Engineer: The target is a HEPN domain-containing protein from Methanobacteriaceae: MSEIDEYMDKANDKLISAKALYDIGQFATSVSACYYCMFNTAKALLIIKGFKPKTHKGVISLFGQEYVLNDSFDRRISKYLSSTQSLRESADYEAVDNINENIAYDSIVNAELFMKEAKKFL

The starting nanobody is: QVQLQESGGGLVQAGGSLRLSCAASGSSLSLYSVGWYRQAPGKEREFVAAINFLDKTNYADSVKGRFTISRDNAKNTVYLQMNSLKPEDTAVYYCAVRRGSNSSNYYWGQGTQVTVSS

Computed backbone of the complex, before any changes:
């Protein structure tokens, strides 16, 4: 099993987890899992081009550079990775979790669309 | 984008049964929550049943025990089995895909008429 396949397996595992967490009402944790689904997907795509960044910001920056600026990966879908990271970080800084069912639902749909778009490159 | 086509409506006697189908093209229904809604003349559209991406189902109280929503992913189709039909069930039935949480992100079919005679 290639390293690319391993990251895609991790991404799929995170998507499964996000859906399960959503089902039991753990919406903030569901959104975090959606982020890691897209993060591992982006890492798989970067490995195709020979990059192995070690930080969240490195992954997002290189993904933008290698897949988005050249119009390969859909620009609207590409923003789901960064917006979900921002949403996860914002929830971590607040005393009251403002992640609700609607936000978690949208995050799951976005993660699925991100994976679907990524598969065009695999 | 997802395009939806309902079928299976018609005229039925009270106590009878109908099965509605919602066939989709363009995208997989398994990605989304899919629901059935209905609208009787002069009334607001109301929720009937939904099935989510985990196959978890939810029903309006007025139809629980009588209606069953299901999904066939191979046919990209959602069904509504309606049993023990009542005149109050008379409405246009719409299939809808919740593409996002905002109401503007719902995709609707054209609707199918269900008429239940007493």
């Amino acid at each position: 099993m290639s390293e690319i396949d391993e990251y895609m397996d991790k991404a799929n595992d995170k998507l499964i987890s996000a859906k399960a967490l959503y089902d039991i009402g753990q919406f903030a944790t569901s959104v975090s899992a959606c982020y890691y689904c897209m993060f591992n997907t982006a890492k798989a795509l970067l490995i195709i081009k020979g990059f192995k960044p070690k930080t969240h910001k490195g992954v997002i920056s290189l993904f933008g550079q290698e897949y988005v600026l050249n119009d390969s990966f859909d620009r609207r879908i590409s923003k789901y990775l960064s917006s979900t990271q921002s949403l996860r970080e914002s929830a971590d800084y607040e005393a009251v979790d403002n992640i609700n069912e609607n936000i978690a639902y949208d995050s799951i749909v976005n993660a699925e669309l991100f994976m679907k778009e990524a598969k065009k490159f695999l | 984008q997802v395009q939806l086509q309902e079928s299976g409506g018609g005229l039925v006697q009270a106590g009878g049964s109908l099965r509605l189908s919602c066939a989709a093209s363009g995208s997989s229904l398994s990605l989304y929550s899919v629901g059935w809604y209905r609208q009787a003349p002069g009334k607001e559209r109301e929720f009937v049943a939904a099935i989510n991406f985990l196959d978890k189902t939810n029903y309006a109280d007025s139809v629980k025990g009588r209606f069953t929503i299901s999904r066939d992913n191979a046919k990209n189709t959602v069904y509504l089995q309606m049993n023990s039909l009542k005149p109050e069930d008379t409405a246009v039935y719409y299939c809808a895909v919740r593409r996002g949480s905002n109401s503007s992100n719902y995709y609707w079919g054209q609707g199918t008429q269900v008429t239940v005679s007493s």

How does it sit?

Analyst: The structures and binding effects, however plausible, are computed rather than measured. Numbering is sequential along each chain, with no antibody scheme.

In CDR1, L31 rests on target E112, Y32 on V109, and S33 on Y105, with a backbone hydrogen bond. In CDR2, F53 nestles against target K19, Y22, Y105 and I108, L54 touches K19 and D23, and K56 forms a salt bridge with D23. In CDR3, R98 pairs with target E101, hydrogen-bonds to N102 and lies against Y105, with another backbone bond. Binder S101 touches target N102 and makes side-chain and backbone hydrogen bonds to D106.

Engineer: Characterise the binding outcome of S33T with R99I.

Analyst: Improved predicted binding, so this mutant becomes the current lead. Binder T33 keeps serine's contacts with target Y105, while I99, like the arginine, only grazes Y105 and V109. The contacts don't explain the gain.

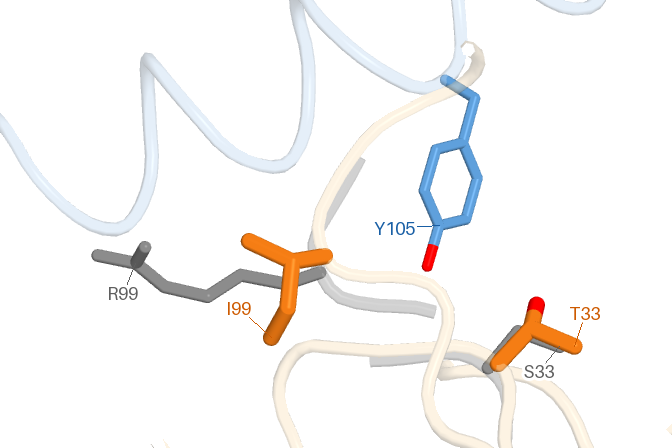
S33T and R99I near target Y105, with old side chains gray, new ones orange and target residues blue. The close-ups each come from a single predicted structure, whose polar contacts are dashed; the text counts only contacts that most of the models share.

Engineer: Is the L54M, R98Y mutant a poorer binder than the current lead?

Analyst: Yes, predicted to be far poorer, with no reliable pose. Methionine stays hydrophobic beside target K19 and D23, but tyrosine lacks the charge that pairs with target E101. That loss may matter, though neither substitution is isolated.

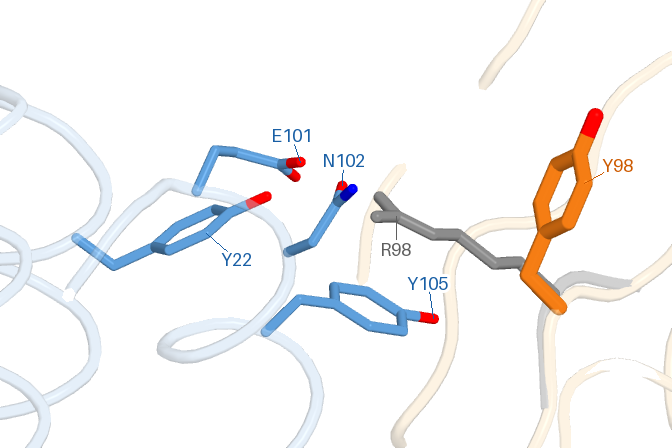
R98Y overlaid on the earlier pose, with target Y22, E101, N102 and Y105.

Engineer: Does L31F with G100S enhance affinity?

Analyst: No, modelled affinity is greatly diminished, and placement is uncertain. Phenylalanine may be too bulky where leucine meets target E112. Alternatively, binder G100, which only brushes target Y105 and D106, may allow a loop shape that serine disfavors.

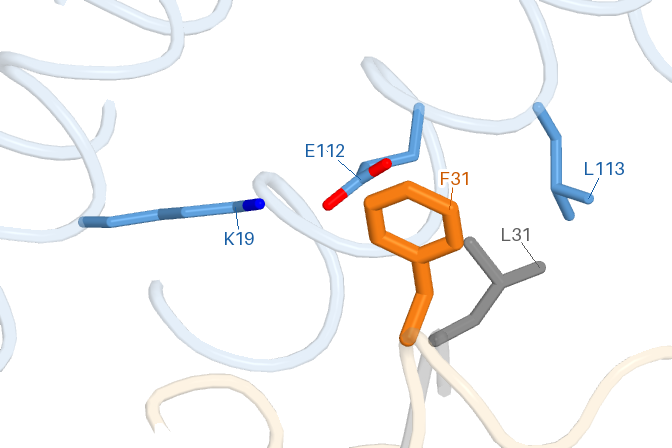
L31F on the earlier pose, with target K19, E112 and L113.

Engineer: What does R98I do alone?

Analyst: It severely impairs predicted binding, leaving no dependable pose. Short, nonpolar isoleucine cannot reproduce the salt bridge to target E101 or the hydrogen bond to N102. With tyrosine also faring badly, arginine's charge and reach seem important.

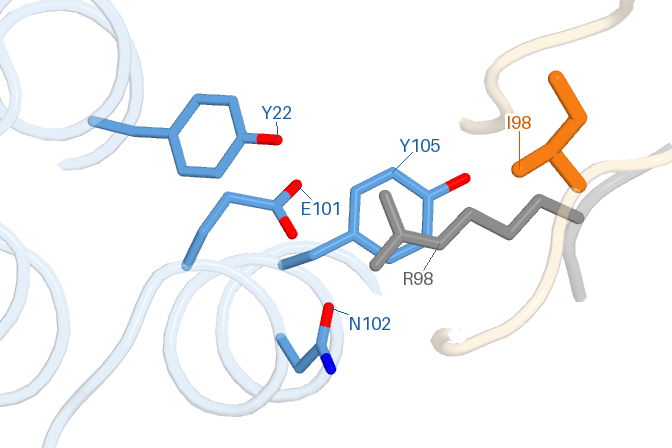
R98I on the earlier pose, with target Y22, E101, N102 and Y105.

Engineer: Is the Y32W, S101H mutant a poorer binder?

Analyst: Yes, computed to be much poorer, and its position is unresolved. Tryptophan enlarges the ring on target V109, while histidine replaces the small hydroxyl bonded to D106. Either could crowd the interface.

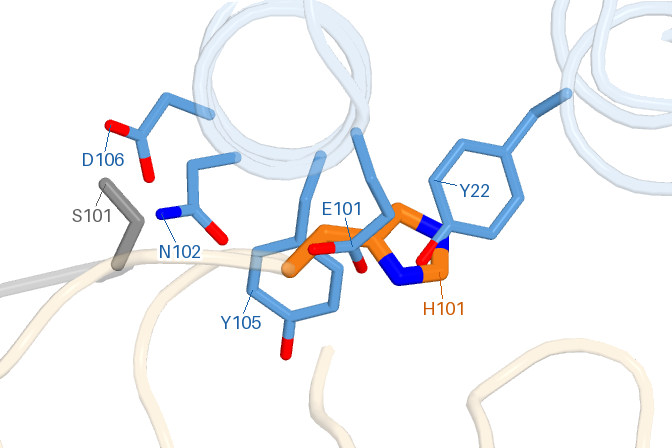
S101H on the earlier pose, with target Y22, E101, N102, Y105 and D106.

Engineer: Does Y32F with S101N raise affinity?

Analyst: No, expected affinity falls sharply, without a trustworthy pose. Phenylalanine retains a ring for target V109 but drops the hydroxyl. Asparagine can hydrogen-bond, though perhaps not with serine's geometry at target D106.

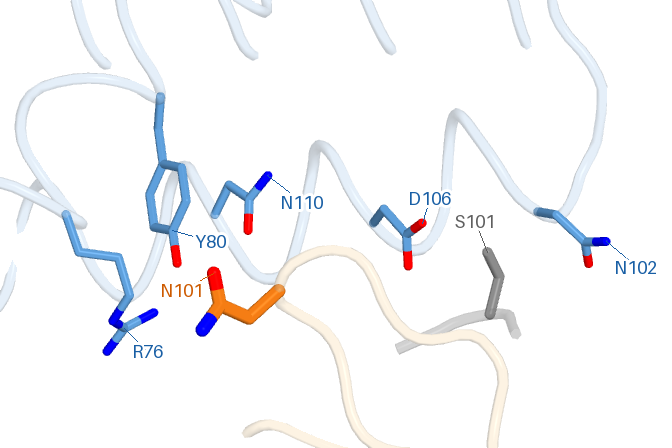
S101N on the earlier pose, with target R76, Y80, N102, D106 and N110.

Engineer: Characterise G100L with S101Y.

Analyst: Impaired predicted binding, with no clear placement. Two small CDR3 residues become bulky, which plausibly hinders the loop's close approach to target N102 and D106.

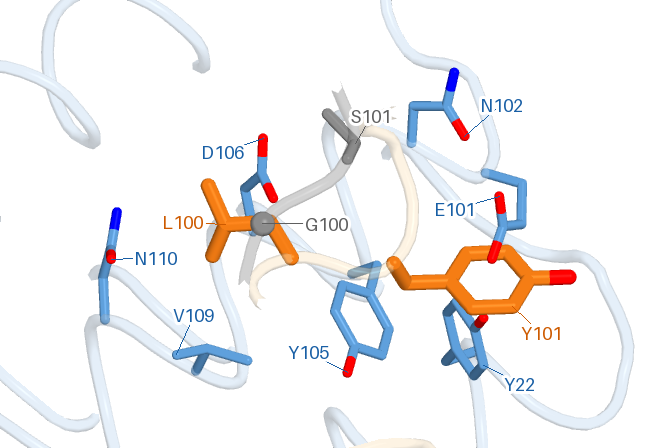
G100L and S101Y on the earlier pose, with target Y22, E101, N102, Y105, D106, V109 and N110.

Engineer: Does Y32F with K56Y make a weaker binder?

Analyst: Yes, far weaker in the prediction, and no convincing pose emerges. Besides losing the hydroxyl on the ring at target V109, the binder gives up its salt bridge to D23. Both may contribute.

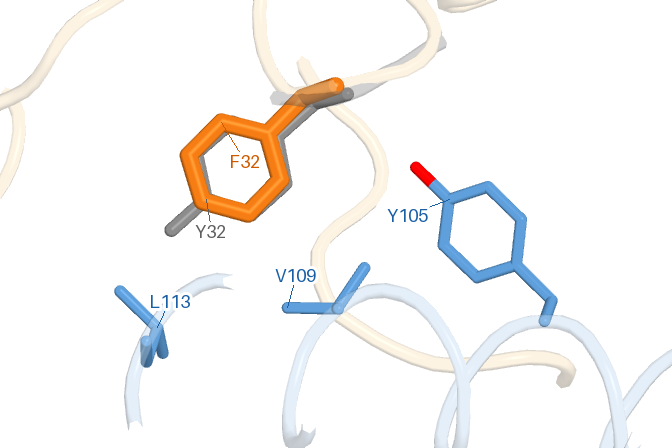
Y32F on the earlier pose, with target Y105, V109 and L113.

Engineer: Does the L31T, Y32T mutant show enhanced affinity?

Analyst: No, computed affinity is much diminished, and the new contacts are uncertain. Threonines are smaller than the leucine and tyrosine they replace, so they probably cover target E112 and V109 poorly.

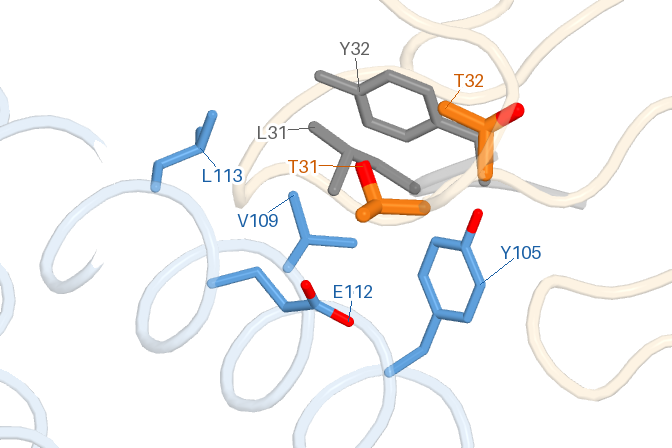
L31T and Y32T on the earlier pose, with target Y105, V109, E112 and L113.

Engineer: How does S28Y with F53I fare?

Analyst: Predicted binding is heavily impaired, with no settled pose. Binder S28 in CDR1 hardly reaches target K116, whereas F53 fits against K19, Y22, Y105 and I108. Losing that ring is the likelier cause, though this pair cannot establish it.

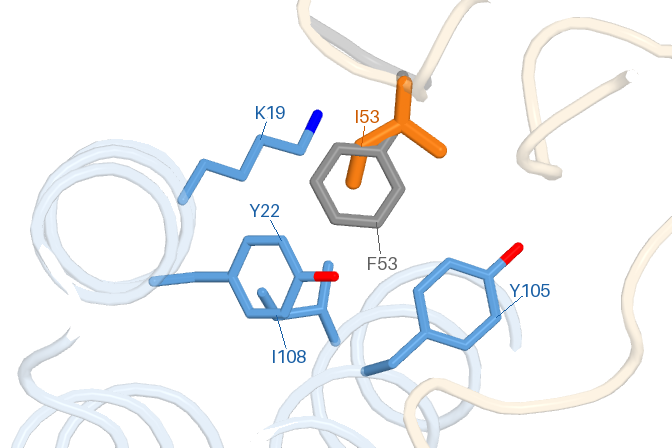
F53I on the earlier pose, with target K19, Y22, Y105 and I108.

Engineer: Is F53N alone a poorer binder?

Analyst: Yes, modelled as far poorer, and it cannot be placed reliably. The target's tyrosine rings, I108 and the hydrocarbon stem of K19 apparently favor a broad aromatic partner over a small polar amide.

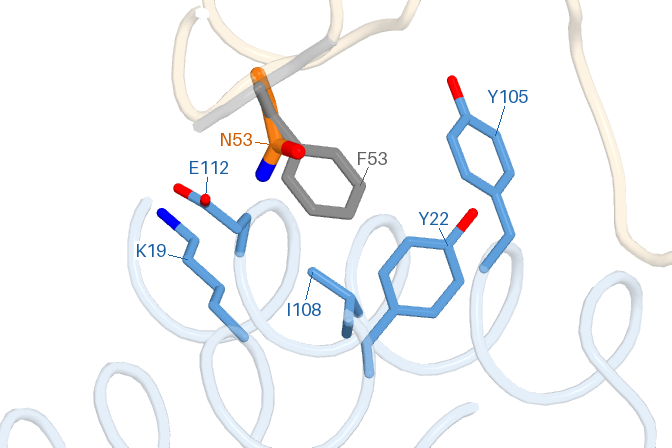
F53N on the earlier pose, with target K19, Y22, Y105, I108 and E112.

Engineer: Does L31I with T33S enhance affinity?

Analyst: Yes, predicted affinity is greatly enhanced, and this becomes the current lead, retaining R99I. Binder I31 keeps leucine's contact with target E112 and adds L113. The restored S33 holds target Y105 as threonine does, and binder S101 gains a hydrogen bond to the target's N102 backbone. Isoleucine's branching may fit this helix better, but the two substitutions' effects cannot be separated.

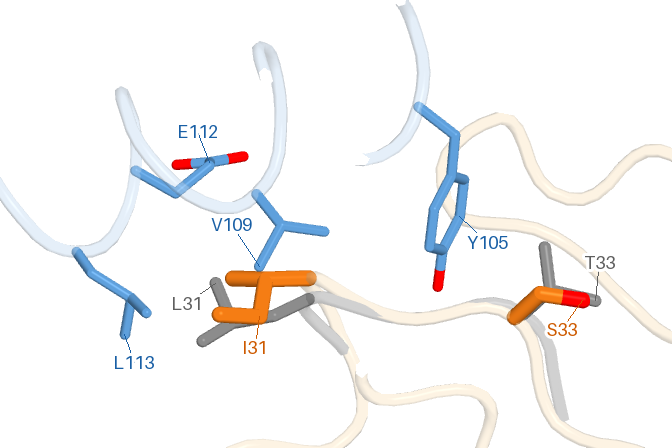
L31I and T33S with target Y105, V109, E112 and L113.

Engineer: Characterise the outcome of L54P.

Analyst: Impaired binding is predicted. Leucine lies against target K19 and D23, while proline only skims D23. Binder K56 gains packing on D23, but S101 loses its bond to the target's N102 backbone. Proline's rigidity may distort CDR2.

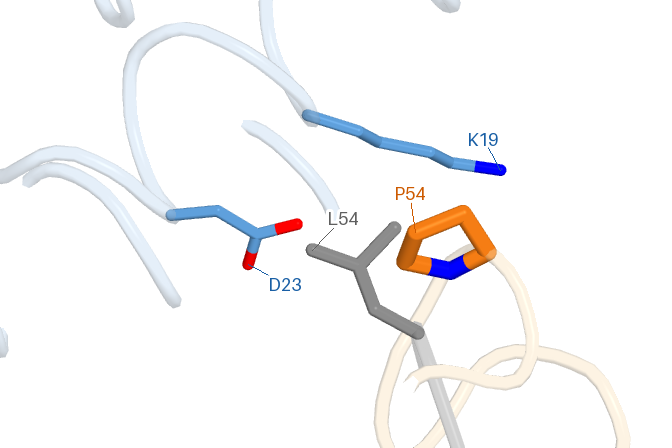
L54P with target K19 and D23.

Engineer: Is the Y32H, S33T mutant a poorer binder?

Analyst: Yes, expected to be far poorer, with no credible pose. Threonine preserves the target Y105 contacts in an earlier lead, so suspicion falls on the smaller, more polar histidine at target V109, although T33 might suit binder I31 badly.

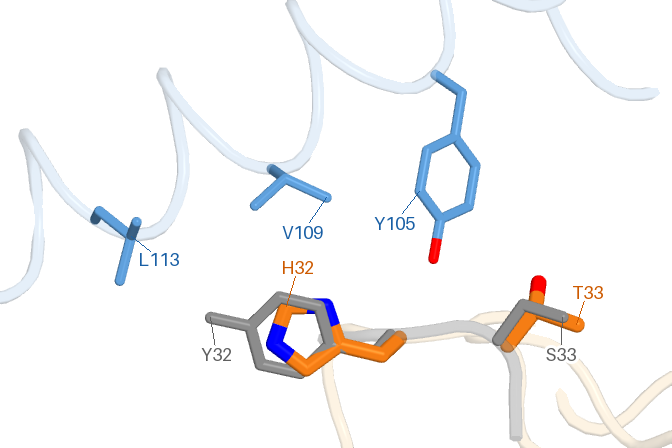
Y32H and S33T on the earlier pose, with target Y105, V109 and L113.

Engineer: Does Y32F alone increase affinity?

Analyst: No, modelled affinity is diminished. Both rings rest on target V109, so the hydroxyl appears useful for a reason the contacts don't reveal.

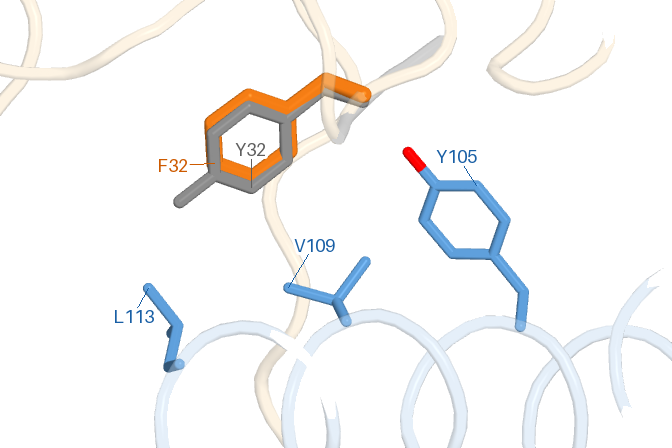
Y32F with target Y105, V109 and L113.

Engineer: What is the outcome of L54S?

Analyst: Improved predicted binding, making this the current lead. Serine trades leucine's packing on target K19 and D23 for a hydrogen bond to D23. Binder N52 now bonds to that aspartate too, while K56 packs against it and bonds to its backbone. A small hydroxyl, which proline lacks, seems to let CDR2 gather around the acid.

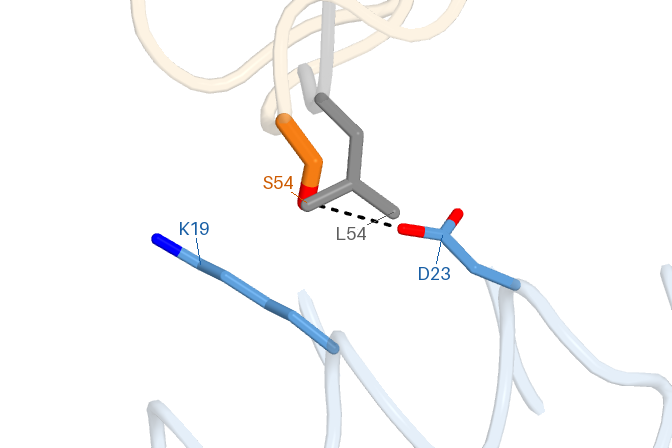
L54S with target K19 and D23.

Engineer: Which design is best overall?

Analyst: The one carrying L31I, L54S and R99I: QVQLQESGGGLVQAGGSLRLSCAASGSSLSIYSVGWYRQAPGKEREFVAAINFSDKTNYADSVKGRFTISRDNAKNTVYLQMNSLKPEDTAVYYCAVRIGSNSSNYYWGQGTQVTVSS

It is predicted to bind far better than the start, with moderate confidence in its interface.

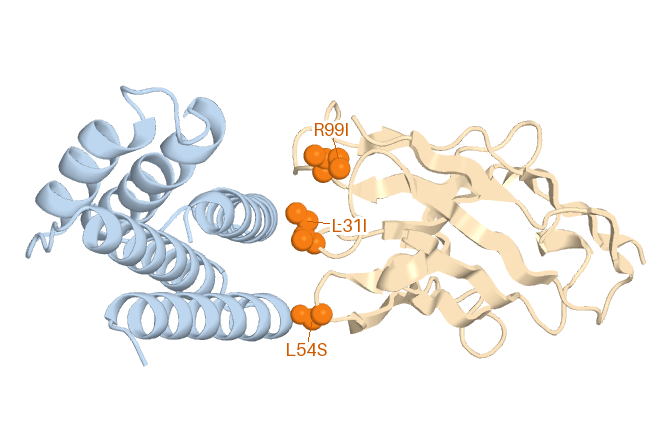
The final complex, target pale blue and binder pale orange, with side chains that differ from the start as orange spheres.

Engineer: What does this target want from a binder?

Analyst: The predictions favor packing across its helices, flanked by polar contacts. Aromatic binder F53 covers target K19, Y22, Y105 and I108. Binder Y32 sits on target V109, branched I31 on E112 and L113, and small S33 on Y105. The target's acids suit long, positive R98 at E101, compact S101 at D106, and hydrogen-bond donors N52, S54 and K56 at D23.

Single substitutions argue against a small amide at binder position 53, a short hydrophobe at 98, proline at 54 and removing the hydroxyl at 32. Less directly, paired substitutions suggest avoiding phenylalanine or threonine at 31, added bulk at 100 and 101, and tyrosine in place of K56.